User: The target is the UPF0201 protein ENL91_03020 from Candidatus Verstraetearchaeota: MARVVVEAEVRSTEDEEKVARAVSNLTGTKPYRIVQRGQQRILVQEGDESMLVTLRQLLRRERILDAARKLMLRGVRGNQFTFYINKQVAYAGHVSFCMPEGESPLGPIKFTVETEDPKSFIDWLATRTVDGRPIDEVCQSGYPHSARSERPSRK

The starting minibinder is: GEDDLFFFKDRKDYDEAKRQFKKVKRRVKKELKESNSEEDKRYYRLKLKFIKIIEKALRRYGKKYFNQ

A model of the two together, with the target as the first chain:
Amino acid sequence: MARVVVEAEVRSTEDEEKVARAVSNLTGTKPYRIVQRGQQRILVQEGDESMLVTLRQLLRRERILDAARKLMLRGVRGNQFTFYINKQVAYAGHVSFCMPEGESPLGPIKFTVETEDPKSFIDWLATRTVDGRPIDEVCQSGYPHSARSERPSRK
Amino acid sequence: GEDDLFFFKDRKDYDEAKRQFKKVKRRVKKELKESNSEEDKRYYRLKLKFIKIIEKALRRYGKKYFNQ
Repeated sequence: MARVVVEAEVRSTEDEEKVARAVSNLTGTKPYRIVQRGQQRILVQEGDESMLVTLRQLLRRERILDAARKLMLRGVRGNQFTFYINKQVAYAGHVSFCMPEGESPLGPIKFTVETEDPKSFIDWLATRTVDGRPIDEVCQSGYPHSARSERPSRK
Repeated sequence: GEDDLFFFKDRKDYDEAKRQFKKVKRRVKKELKESNSEEDKRYYRLKLKFIKIIEKALRRYGKKYFNQ
């Protein structure tokens, strides 16, 4: 179980609908709100781990699970982890991780995931691979996780 | 989607984005050169590919709106 917050700045020079599309391409979620944070307008989507199902699929499609895992583990602080995705690349329908500042023009898309066990959650979100295959498709006990692997697994 | 309307109505933001893309492209090329595993090299090649696609879109935008 997790609480997920996804945030992206909407600069006065940007088309709000295109920023929303970039975020929705990653979350599969359309409702959003705009909050004023000082001088910045921030597009916010908030929900549970279901907001990460699309991203989980994209990480597999792009074959970047190992890189994503490394970045997400580096972002762990207590009961949460944070990572950043290039906003323009997301608008194009792909995933490229980036720095919090100075890399994604007009700011990145920020993901904050709050969960009791970040490492276990990251094992679900950005699953380790063996011979190029996600480990949850190779070595998981019992049933295959194809239709049901949209949730964090136990260790 | 290479729709470039994500970029800028403002010359200042466009110039800043150009500077940022130059720096990022150089850094990713360095990371690729310094990578020790094929998995990391594949990741940085893919990242560089996306940066180049967006950079081309940025140049097209500048030509259309700022005579660049």

How does it sit?

Reply: Nothing here is measured in a lab; structures and outcomes alike are computed. The binder uses an N-terminal loop and two helices. In the loop, F6 nestles among target residues including K18, V19 and Y91. Helix 1 lies along the target's E103 to L106 loop. On helix 2, Y43 rests against target I64 and A67, and F50 against target V89 and H94, while D40 and K47 form salt bridges with target K70 and E103, respectively.

User: What does Y43V do to the binder?

Reply: The modelled interface deteriorates. Tyrosine covers target I64 and A67, whereas valine only grazes A67, probably too short to fill this hydrophobic patch. The binder's D13 also loses its salt bridge to target R11.

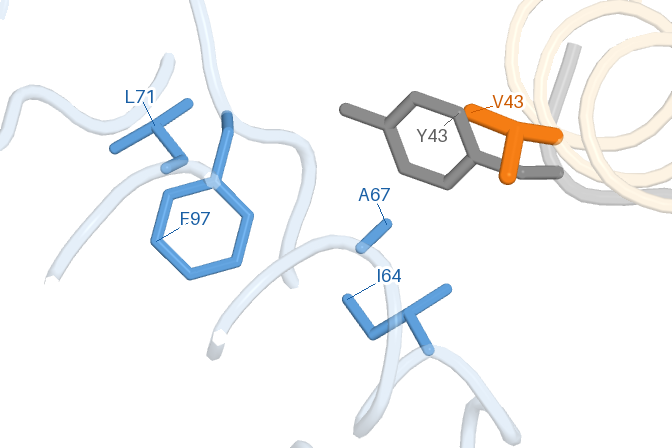
Y43V with target I64, A67, L71 and F97; the old side chain is gray, the new one orange and the target's residues blue. Each close-up shows one of several predicted models, with close polar atoms joined by dashes; the text follows the consensus of the predictions, so the two can differ.

User: And F50Y, further along helix 2?

Reply: The modelled interface improves, making this mutant the current lead. Tyrosine keeps phenylalanine's packing against target V89 and H94 and adds hydrogen bonds to target E62 and H94. The site seems to suit a ring tipped with a polar group.

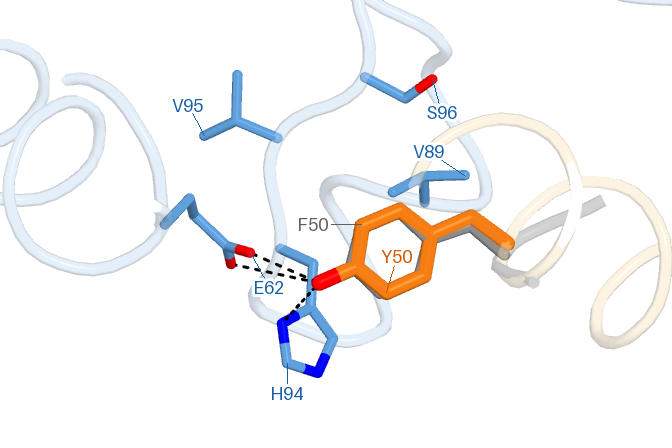
F50Y with target E62, V89 and H94.

User: With Y50 in place, what about R42H?

Reply: The modelled interface is essentially unchanged, so the current lead stays. Arginine hydrogen-bonds to the backbone of target E62 and R63, but brings its positive charge close to R63's. Histidine keeps the E62 bond and the packing on R63. Losing one bond and easing the repulsion may cancel out.

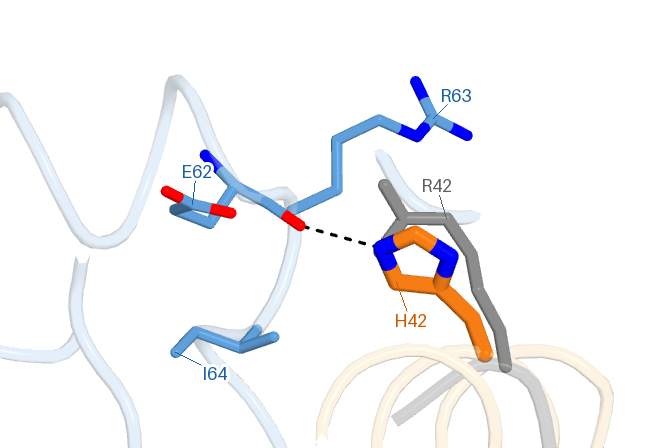
R42H with target E62, R63 and I64.

User: What happens with L5P in the loop?

Reply: It makes no real difference to the modelled interface. In the current lead, leucine lies against target K18, Q88 and Y91, which proline merely brushes. The contacts don't explain why that costs so little.

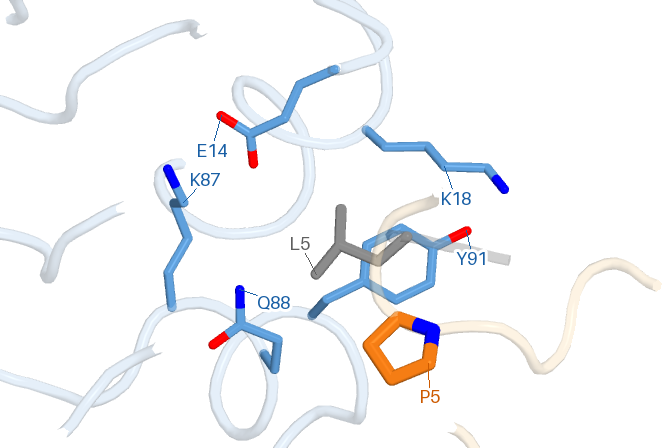
L5P with target K18, Q88 and Y91.

User: How about F21L, in helix 1?

Reply: The modelled interface holds steady. Both side chains rest on target P105, so a hydrophobic partner appears sufficient there, aromatic or not. The current lead keeps F21.

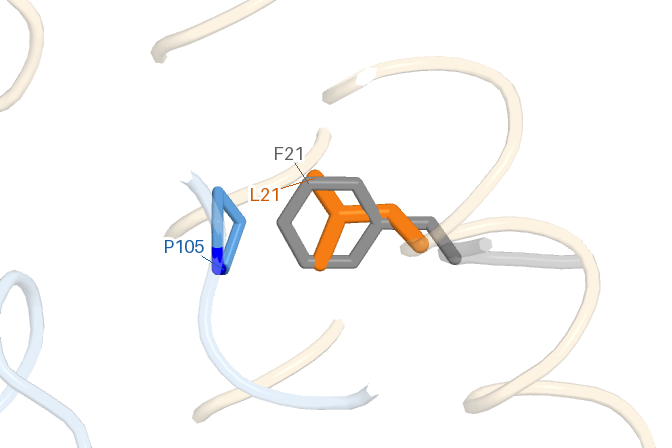
F21L with target P105.

User: What does I54R do in helix 2?

Reply: Here the modelled interface deteriorates. Isoleucine sits against target Q88 and V89. Arginine gains a hydrogen bond to Q88 but leaves V89, and the binder's loop contacts shift too. The new bond apparently fails to repay the lost hydrophobic contact.

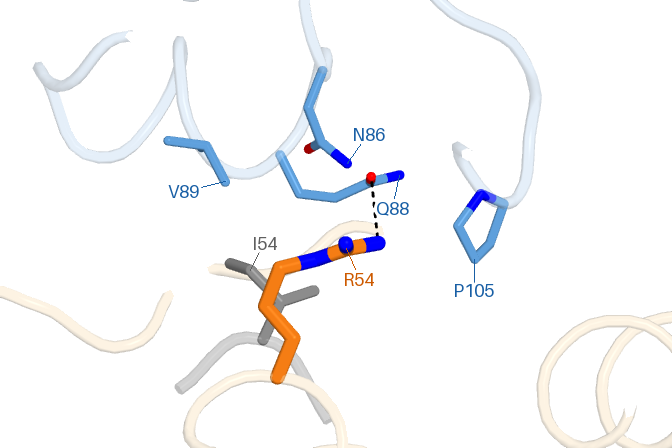
I54R with target Q88 and V89.

User: And Y43W?

Reply: The modelled interface deteriorates sharply. Tryptophan keeps tyrosine's contacts with target I64 and A67 and reaches A68, L71 and F97 as well. However, the binder's R42 loses its bond to the backbone of target E62, and its F8 leaves target L106. The larger ring may push the binder out of position, despite touching more.

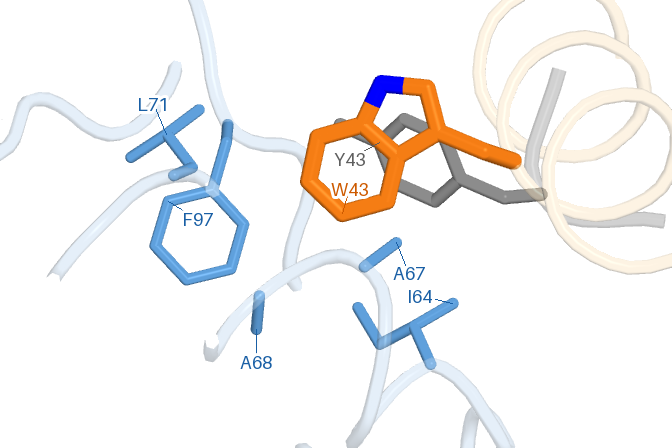
Y43W with target I64, A67, A68, L71 and F97.

User: What about R42E?

Reply: A large deterioration shows in the modelled interface. Glutamate might seem a match for target R63, yet it holds no lasting contact, giving up arginine's backbone bonds and packing. Unlike arginine and histidine, its side chain cannot normally donate a hydrogen bond to a backbone carbonyl, and target E62 may also repel it.

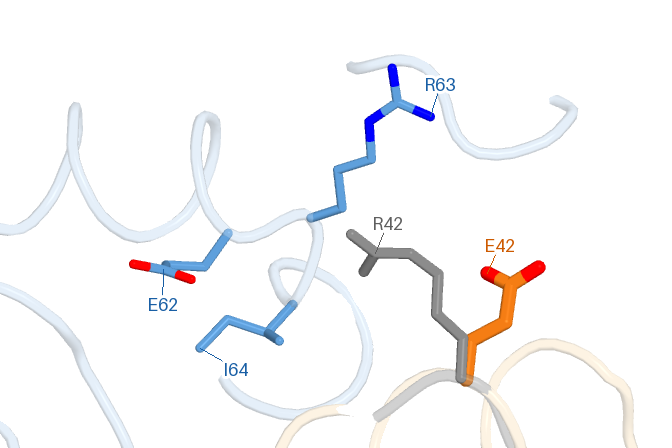
R42E with target E62, R63 and I64.

User: How does the loop mutation F7Y fare?

Reply: It makes the modelled interface deteriorate. Phenylalanine lies against target E14 and D15, while tyrosine finds no stable partner. The contacts don't show why an added hydroxyl dislodges the ring.

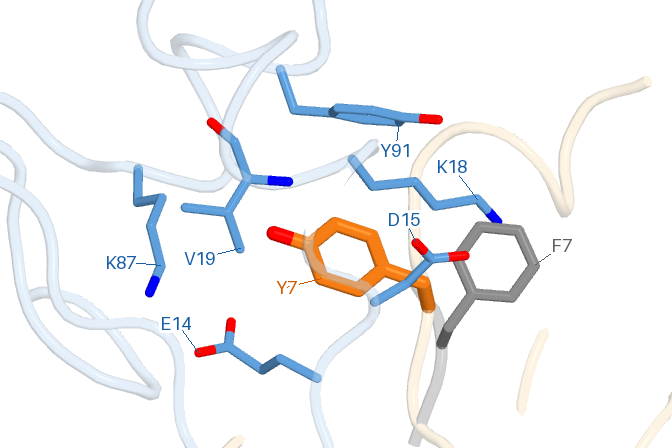
F7Y, with the old binder laid onto the new pose, near target E14, D15 and K18.

User: What about Y50Q?

Reply: The modelled interface deteriorates greatly. Glutamine touches only target V89, losing both the packing and the hydrogen bonds with target E62 and H94. Polarity alone seems insufficient; the ring probably fills the space and holds the hydroxyl within reach of its partners.

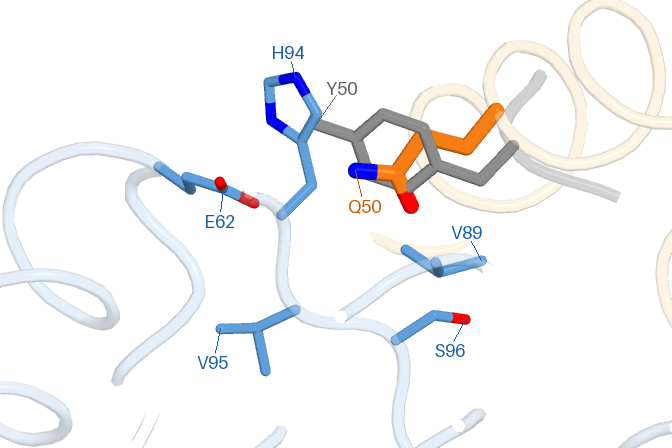
Y50Q with target E62, V89 and H94.

User: And L46F, also in helix 2?

Reply: With this mutant, the modelled interface deteriorates severely. Leucine only skims target E62 and I64. Phenylalanine presses against E62, and the binder's F21 loses target P105, suggesting that the added bulk disturbs how the helices sit.

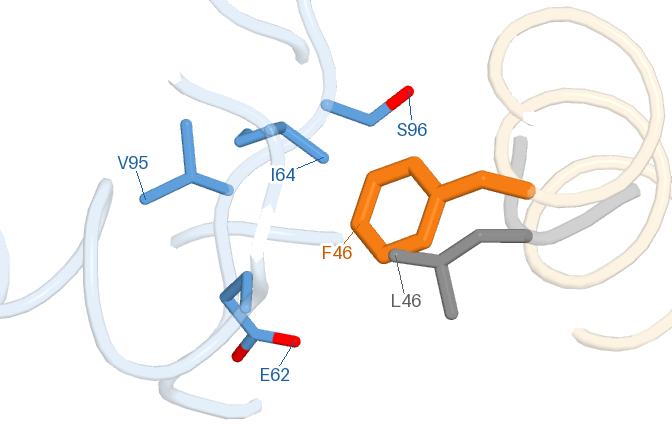
L46F with target E62 and I64.

User: What does L46M do?

Reply: The modelled interface deteriorates, though less than with phenylalanine. Methionine grazes target E62 and loses leucine's light touch on I64. Such faint contacts explain little, but both mutants suggest that leucine's compact, branched shape fits best.

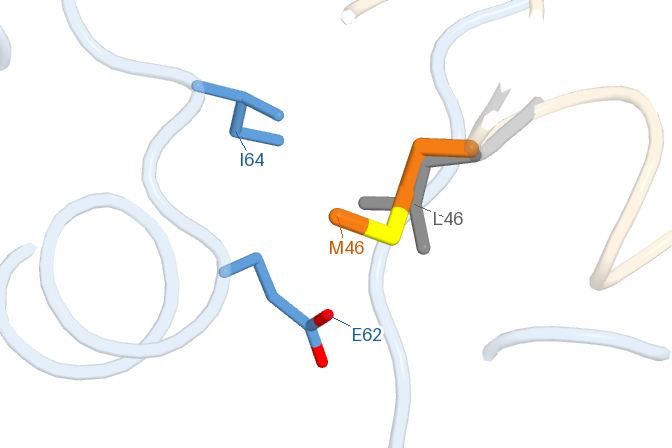
L46M with target E62 and I64.

User: What about F7A?

Reply: The modelled interface improves, and this becomes the current lead, carrying F50Y+F7A. Alanine gives up the ring's contact with target D15, but tucks against T13 and E14, and its backbone hydrogen-bonds to T13. The binder's L5 also gains packing on target V19 and K87 and a backbone bond to Q88. A small side chain may let the loop settle closer than either aromatic does.

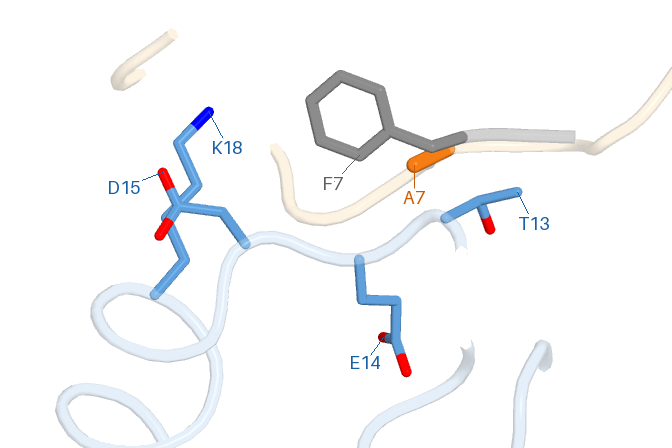
F7A with target T13, E14 and D15.

User: On that background, what does Y43D do?

Reply: It causes the modelled interface to deteriorate heavily. Tyrosine now covers target I64, A67 and F97, and aspartate keeps only A67. A short, charged side chain is likely a poor match for this hydrophobic surface.

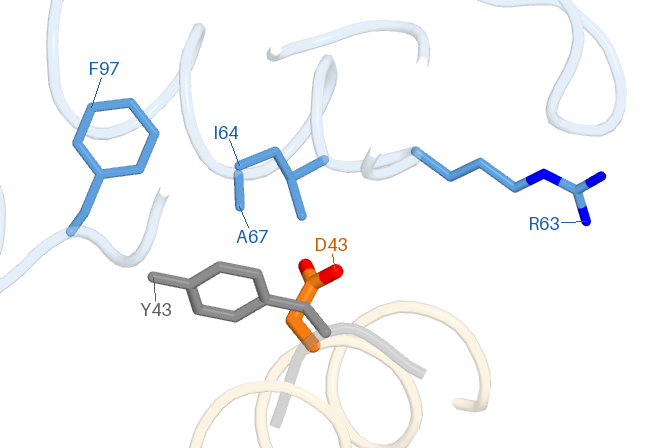
Y43D with target I64, A67 and F97.

User: And Q20M, in helix 1?

Reply: The modelled interface improves, so the current lead now carries F50Y+F7A+Q20M. Glutamine touches target G102 and hydrogen-bonds to its backbone. Methionine forgoes that bond but stretches across G102, E103 and P105. Broader nonpolar contact with this loop seems worth more than the polar link.

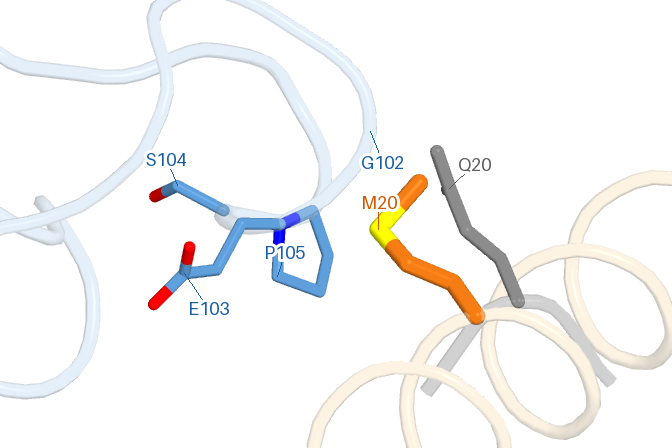
Q20M with target G102, E103 and P105.

User: How about L5M?

Reply: The modelled interface stays about level, and the current lead keeps L5. Methionine occupies the same site among target K18, V19, K87, Q88 and Y91, so the two similarly sized hydrophobic side chains look interchangeable.

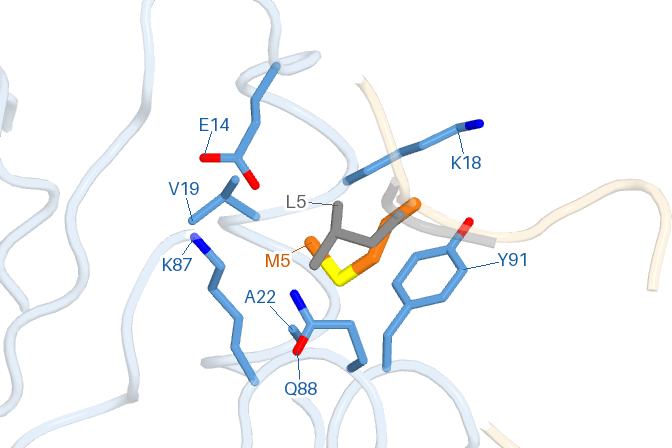
L5M with target K18, V19, K87, Q88 and Y91.

User: And G1R, at the N terminus?

Reply: No appreciable change appears in the modelled interface, so the current lead stands. Glycine's backbone hydrogen-bonds to target K18, whereas arginine makes no persistent contact, and the binder's D3 picks up target Y91. That terminal bond seems dispensable.

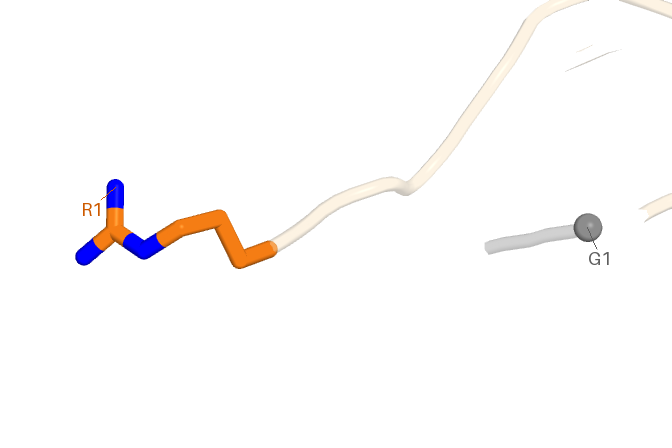
G1R, with the old binder laid onto the new pose and no target residue close enough to be drawn.

User: Which design comes out best overall?

Reply: The one carrying F7A+Q20M+F50Y, whose modelled interface is confidently predicted and greatly improved over the start. Its sequence is: GEDDLFAFKDRKDYDEAKRMFKKVKRRVKKELKESNSEEDKRYYRLKLKYIKIIEKALRRYGKKYFNQ

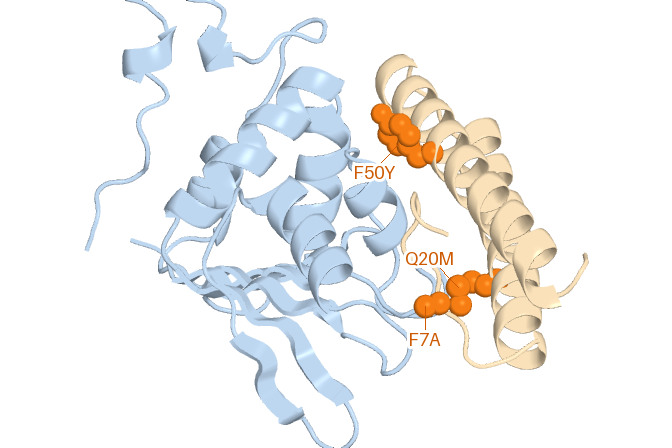
The whole final complex, with the target pale blue, the binder pale orange and the side chains changed by F7A+Q20M+F50Y as orange spheres.

User: What does this target want from a binder?

Reply: On binder helix 2, the predictions favor two tyrosines: Y43 over the target's hydrophobic I64, A67 and F97, and Y50 packing on target V89 while hydrogen-bonding to E62 and H94. Around them, they favor a hydrogen-bond donor at 42, arginine or histidine, facing the target's E62 backbone, leucine at 46, and isoleucine at 54 against target V89.

On helix 1, they favor methionine at 20 and phenylalanine or leucine at 21, against the target loop around P105. In the binder's own loop, they favor a small residue at 7, with its backbone near target T13, while positions 1 and 5 tolerate the changes tried. Salt bridges from binder D40 to target K70, and from binder R27 and K47 to target E103, appear in both the starting and final designs, though no mutant tests them.

The predictions argue against shrinking or enlarging Y43, removing the ring at 50, phenylalanine or methionine at 46, aromatics at 7, acids at 42 or 43, and arginine at 54. Overall, they favor side chains that fit each site over those that simply touch more of the target.